# Side-chain swaps in a minibinder for a GntR family regulator

The target is a GntR family transcriptional regulator from Bacillales, possibly a single domain of it. The site spans helices and loops, mixing nonpolar and aromatic side chains with acidic ones.

Target sequence: MKVNLNDQIPIFIQIADMIKDAVVEGGIKEGEQIPSTTELSDFYSINRATAQKGVGILVDEGIVEKRRGIGVFVAPEARSKLLKDRMEDFSKTYIQSLVEEAKRLEMSKEELLKRVSEHYEDY

Starting binder, 63 residues: MSEEEKKKERKKLRKEIKELEKEHRAIMKKLEEMGGLEFLKRIHTANFEAEKRELKYRLKQAQ

Predicted structure:
């Protein structure tokens, strides 16, 4: 996430995505405390309600859990849950568009798979 | 991609990496000045390194 928040995406979504990305990348571990809504509000210069809404998404998705009087912590198995969700979204976001364009170009299934394999091996 | 298109892509990606590094330094400076925000430092560093890694891969592909 950038120093200047993207004004085309709701701020509370950007807060939630920043934390989810960090969990996936290993920057914050399961059982570790996330920043408080006050800390998020102060650093990003956003109102407390917006920070609370962002954290609320993470609670609702089971990525973090509140521990009454202590704080908000990364939930057990949060990373595996995030990876599973991203895998389920993978077909809709990337594979469907890939197949649609390939068919628009009249590319055979075999040629598509060959190109995917070549790019996968180059990564 | 033509050689001309590769040169244009490399220039764009180098600029994006520079801007990303500048943003990261600004974020770290602000976090250090405020103090006590260690988890935010870790979060931003992890996300910065992931994004930089992706841009470097794309730069390698444009060589």
């Amino acid at each position: 996430m950038k120093v200047n928040l993207n004004d085309q995406i709701p701020i509370f979504i950007q807060i939630a995505d920043m934390i989810k990305d960090a969990v996936v990348e290993g920057g914050i571990k399961e059982g570790e405390q996330i920043p408080s809504t006050t800390e998020l509000s102060d650093f990003y210069s956003i109102n407390r309600a917006t920070a609370q809404k962002g954290v609320g998404i993470l609670v609702d998705e089971g990525i973090v859990e509140k521990r009454r009087g202590i704080g908000v912590f990364v939930a057990p198995e949060a990373r595996s849950k995030l990876l599973k969700d991203r895998m389920e979204d993978f077909s809709k976001t990337y594979i469907q568009s890939l197949v649609e364009e390939a068919k628009r170009l009249e590319m055979s299934k075999e040629e598509l798979l060959k190109r995917v394999s070549e790019h996968y091996e180059d990564y | 991609m033509s050689e001309e298109e590769k040169k244009k892509e490399r220039k764009k990606l180098r600029k994006e990496i520079k801007e990303l590094e500048k943003e990261h330094r600004a974020i770290m400076k602000k976090l250090e000045e405020m103090g006590g925000l260690e988890f935010l430092k870790r979060i931003h560093t992890a996300n910065f390194e992931a994004e930089k890694r992706e841009l470097k891969y794309r730069l390698k592909q444009a060589q």

The binder meets this site with two helices and the loop between them. All structures and outcomes here are computed, and none comes from an experiment. Each mutant is made from, and compared with, the working design, meaning the best one so far.

## I27A

What happens when binder Ile27, in the first helix, shrinks to alanine? The mutant scores about the same, so Ile27 stays. Isoleucine rests against target Val3, while alanine only grazes target Val3 and Phe43, suggesting that the fuller contact adds little.

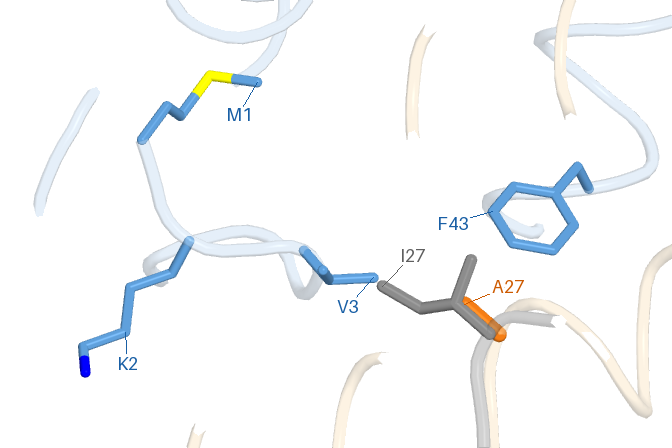
I27A beside target Val3 and Phe43, with the old side chain gray, the new one orange and target residues blue. Only one of the repeated predictions is pictured each time, with dashes for its possible hydrogen bonds; the description keeps to bonds found in a majority of the models.

## H44V

How does valine fare in place of binder His44, in the second helix? It is predicted to impair binding and is dropped. Histidine lies against target Tyr44 and hydrogen-bonds to it. Valine's shorter, nonpolar side chain cannot make that bond, a plausible cause, though the mutant cannot be placed reliably on the target.

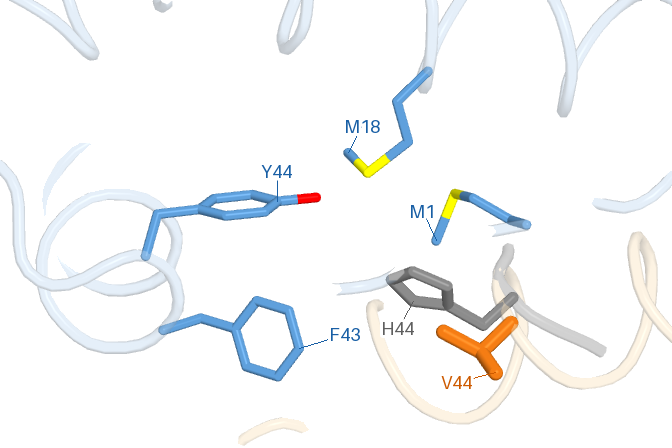
H44V near target Phe43 and Tyr44.

## R42H

What does histidine do at binder position 42, in the second helix? The swap is computed to be unfavorable, and Arg42 stays. Arginine forms a salt bridge with target Glu32 and a hydrogen bond to the backbone of target Gly27. Shorter and mostly uncharged, histidine may reproduce neither, but the mutant's modelled position is uncertain.

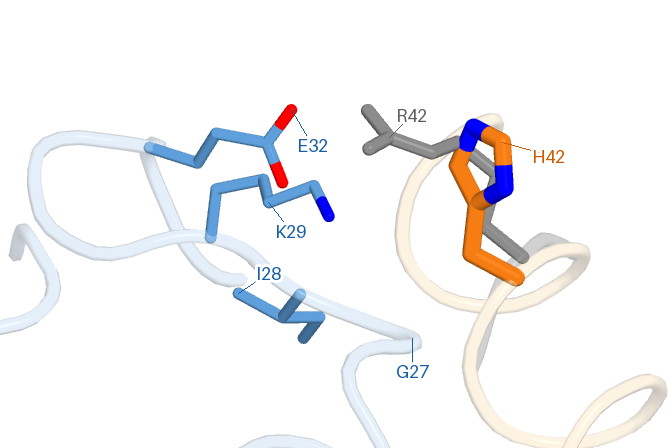
R42H near target Gly27 and Glu32.

## L31R

What if binder Leu31, in the first helix, becomes arginine? This mutant scores below the working design and is set aside. Leucine sits against the ring of target Phe43. No dependable arrangement emerges with arginine, whose long, charged side chain probably suits this nonpolar contact poorly.

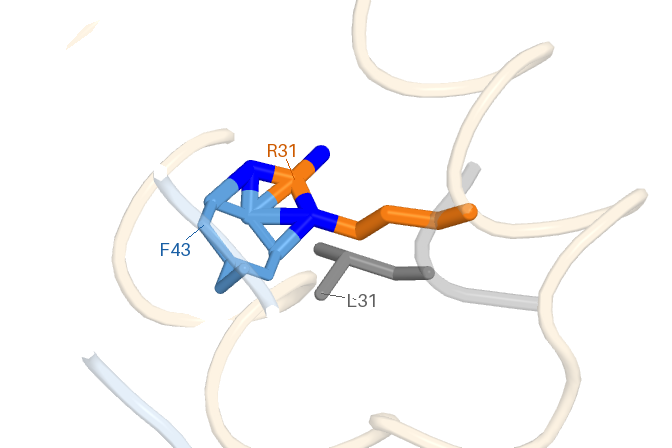
L31R beside target Phe43.

## L40S + A50R

How do serine at 40 and arginine at 50 affect the binder's second helix? By the model, the mutant is less likely to bind, so neither is kept. Binder Leu40 touches target Pro35 and Phe43, and binder Ala50 touches target Glu25. Serine may sacrifice nonpolar contact, or arginine may crowd its neighbors; with paired swaps and an uncertain complex, the cause stays open.

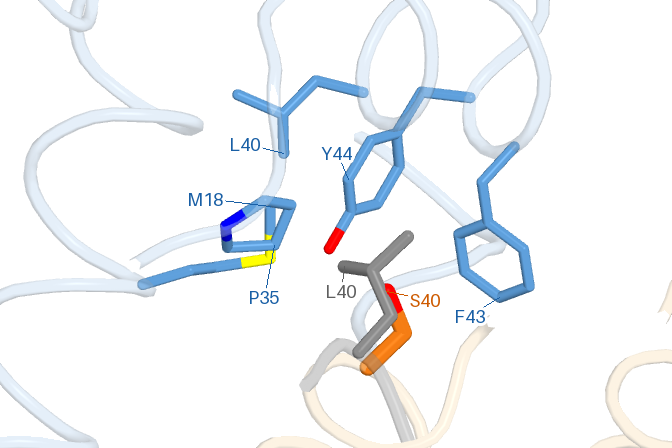
L40S near target Pro35, Phe43 and Tyr44.

## N47L

What follows when leucine replaces binder Asn47, in the second helix? The swap is predicted to improve binding and joins the working design. Asparagine hydrogen-bonds to the backbone of target Met18 and Ala22 and touches target Asp21 and Ala22. Leucine retains the Asp21 contact, while binder Arg42 loses its bond to target Gly27. A nonpolar side chain may suit this spot, but the contacts alone do not explain the gain.

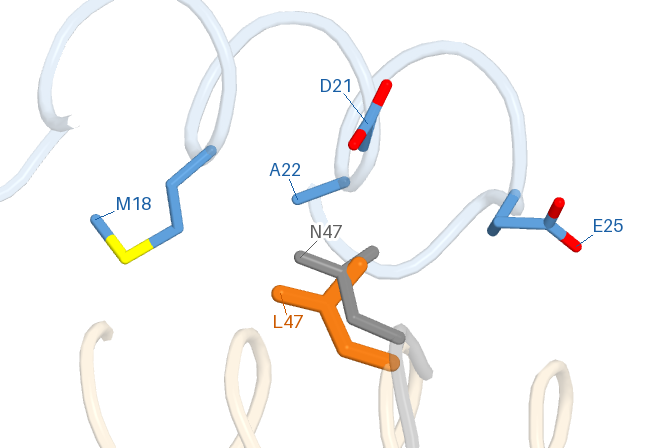
N47L near target Met18, Asp21 and Ala22.

## E23S + Q61A

What comes of shortening binder Glu23 and Gln61, one in each helix? Predicted binding is essentially unchanged, and both original residues stay. Serine gives up contact with target Lys2 and just brushes target Val3. Alanine meets target Tyr123 as glutamine does, so neither long side chain appears essential.

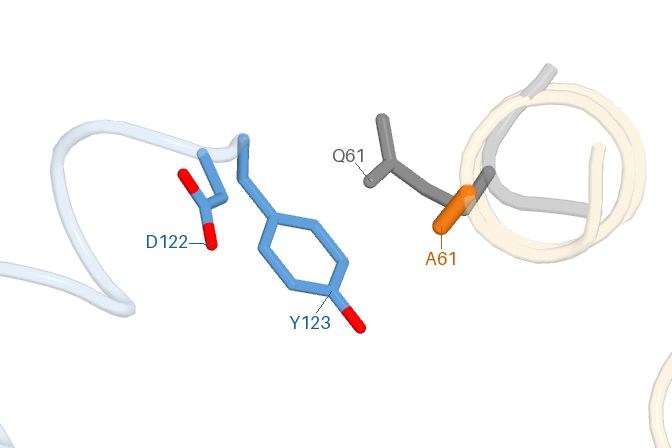
Q61A near target Asp122 and Tyr123.

## I27Y + Y57F

How does the binder fare with tyrosine at 27 and phenylalanine at 57? The pair is computed to be unfavorable and is discarded. Ile27 now only skims the target, whereas Tyr27 leans on target Val3 and Phe43 and hydrogen-bonds to the Val3 backbone. In the second helix, Phe57 touches target Tyr123 but lacks the hydroxyl that bonds to its backbone. Either swap could be responsible, and added contacts do not guarantee a better prediction.

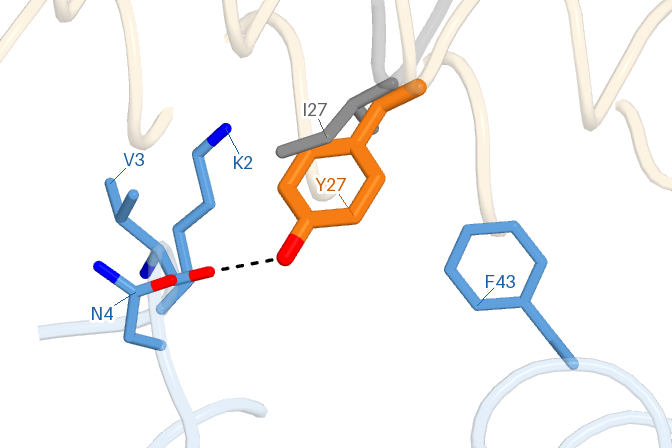
I27Y near target Val3 and Phe43.

## E23D + L31I

What do two conservative swaps in the binder's first helix do? The mutant scores above the working design and replaces it. Asp23 keeps the contact with target Lys2, Ile31 keeps that with target Phe43, and binder Leu37 now reaches Phe43 too. A snugger fit around that ring may be the reason, though neither swap can be credited alone.

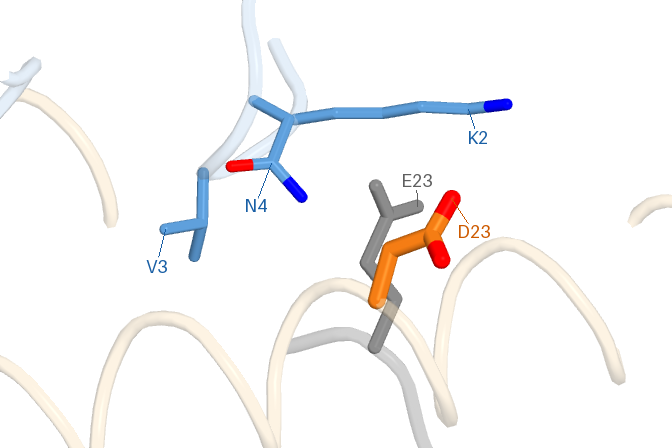
E23D near target Lys2 and Val3.

## K30R + L37N

What if binder Lys30, in the first helix, becomes arginine and Leu37, in the loop, becomes asparagine? The mutant scores far below the working design and is dropped. Arg30 keeps lysine's contact and backbone hydrogen bond with target Phe43, adding bonds to target Met1 and Ser45. Asn37 trades leucine's contacts with target Glu39 and Phe43 for a hydrogen bond to Glu39.

Elsewhere, binder His44 and Leu47 gain contact with target Phe43 and Met18, respectively, while binder Leu40 and Ile43 lose target Tyr44 and Met18. Disturbed nonpolar packing may outweigh the new bonds, but the two swaps are not tested separately.

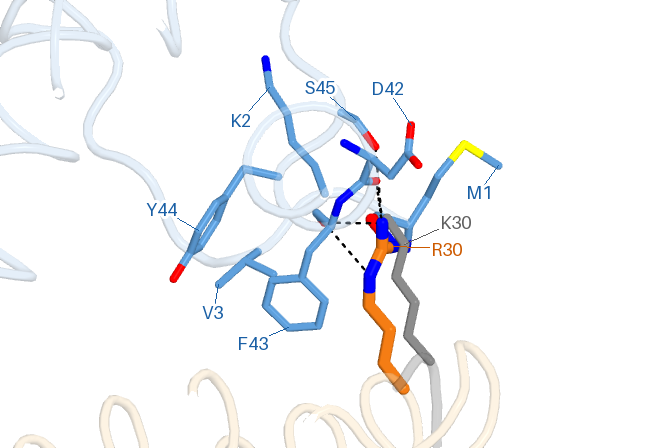
K30R near target Met1, Phe43 and Ser45.

## F39A

How does alanine compare with binder Phe39, early in the second helix? By the model, this mutant is more likely to bind, and it becomes the working design. Phenylalanine touches target Gln33 and Pro35, alanine only Pro35. The ring may fit awkwardly against this target loop, although the contacts do not establish why.

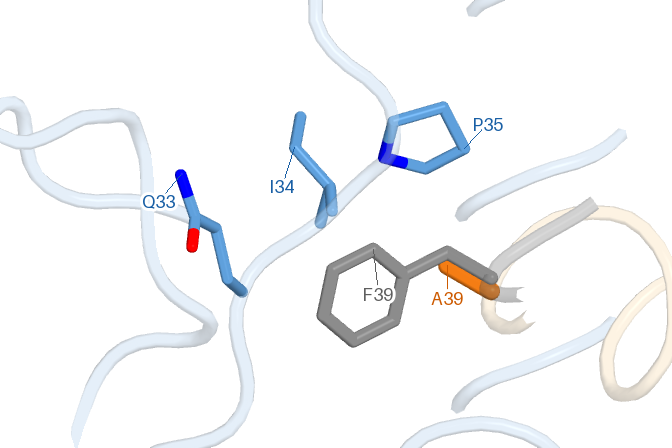
F39A near target Gln33 and Pro35.

## K52H

What does histidine change at binder Lys52, in the second helix? The mutant scores level with the working design, and lysine remains. Neither residue makes lasting contact with the target, which fits the result.

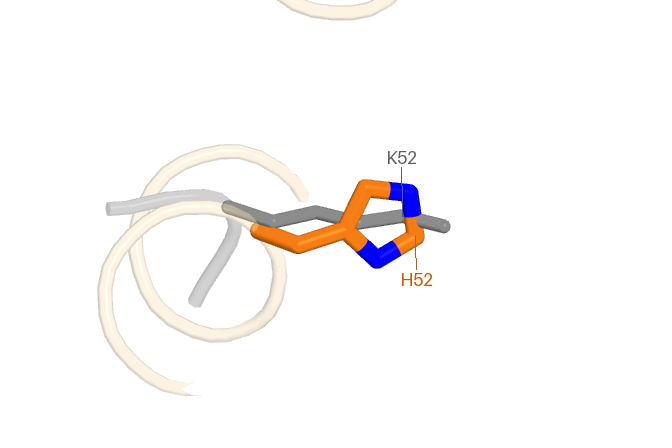
K52H, with no target residue close enough to be drawn.

## R42Q

What happens with glutamine at binder position 42? The swap is computed to be roughly neutral and is not adopted. Both arginine and glutamine now only graze target Gly27 and Glu32. Arginine's early bonds have faded, which may explain why this swap is tolerated although histidine is unfavorable in the starting design.

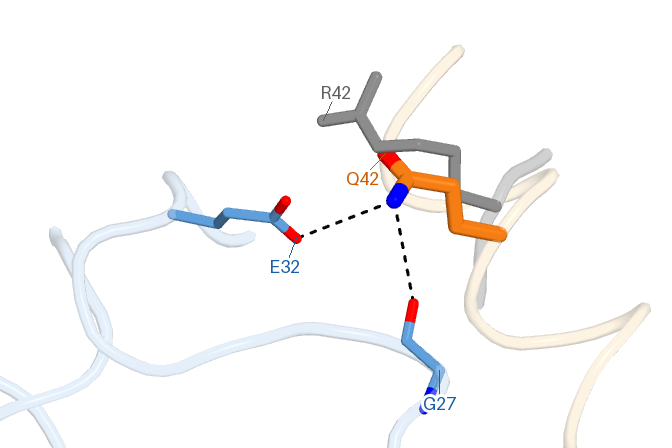
R42Q near target Gly27 and Glu32.

## D23N

Does the charge on binder Asp23 matter? Asparagine leaves predicted binding about the same, so aspartate stays. By now aspartate has no stable target contact, and asparagine merely brushes target Met1 and Lys2, so charge seems unimportant here.

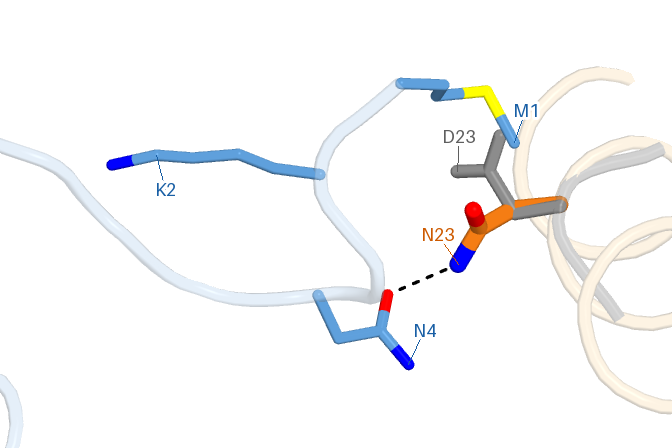
D23N near target Met1 and Lys2.

## A50G

What results from glycine at binder position 50? It is predicted to impair binding, and Ala50 is retained. Alanine's methyl group rests on target Glu25, which glycine scarcely reaches. Glycine also tends to destabilize helices, and either effect could contribute.

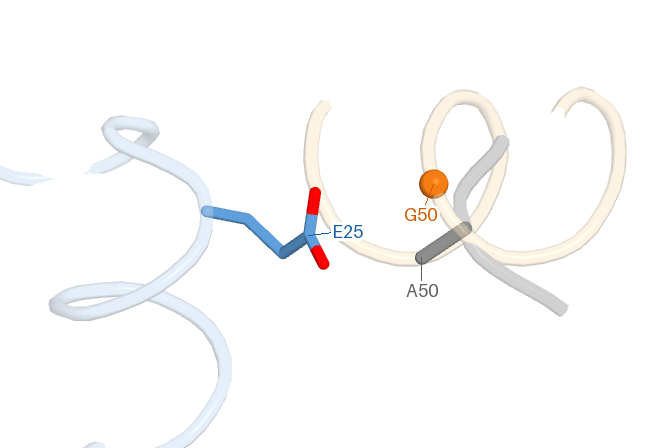
A50G beside target Glu25.

## G36K + Y57L

How do lysine at loop position 36 and leucine at 57 affect the binder? The mutant is about as likely to bind, by the model, and the working design stands. Like glycine, lysine only skims target Glu39. Leucine loses tyrosine's contact with target Tyr123, which therefore looks dispensable unless lysine compensates.

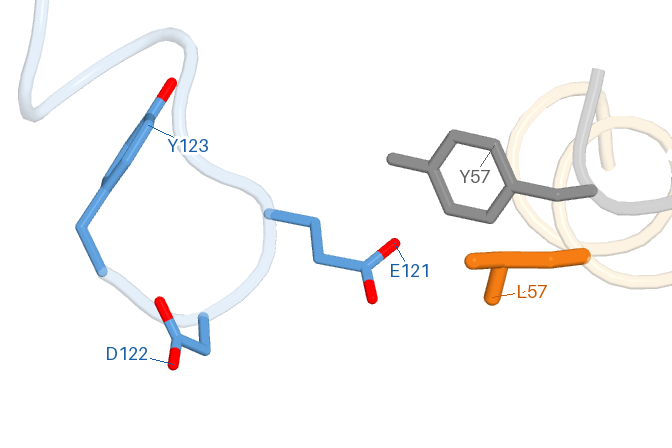
Y57L near target Asp122 and Tyr123.

## What this target wants from a binder

The best design carries E23D + L31I + F39A + N47L. It scores far above the start, and its interface is predicted with confidence.

Final sequence: MSEEEKKKERKKLRKEIKELEKDHRAIMKKIEEMGGLEALKRIHTALFEAEKRELKYRLKQAQ

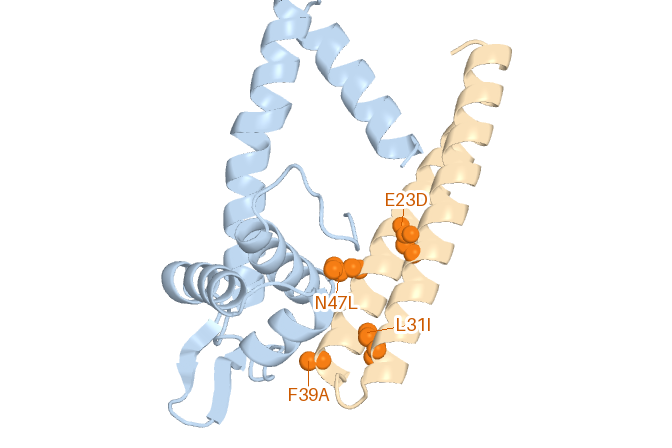
The final complex, with the target pale blue, the binder pale orange and side chains that differ from the start as orange spheres.

The predictions favor nonpolar side chains around target Phe43, supplied by binder Ile31, Met34, Leu37 and Leu40, with binder Lys30 bonding to its backbone. Binder Ile43 and Leu47 extend this nonpolar surface over target Met18 and Ala22. Alanine is favored at binder positions 39 and 50, facing target Pro35 and Glu25.

Among polar contacts, the predictions support keeping binder His44 against target Tyr44. Binder Arg53 pairs with target Glu25 and binder Glu54 bonds to target Tyr123, though neither is tested by a swap. Binder positions 23 and 52 appear tolerant.

The predictions argue against arginine at binder position 31, valine at 44, glycine at 50 and, at least in the starting design, histidine at 42. Polar replacements for binder Leu37 or Leu40 also look risky, though that evidence comes from paired swaps. Overall, they favor well-fitted nonpolar contact over simply adding hydrogen bonds.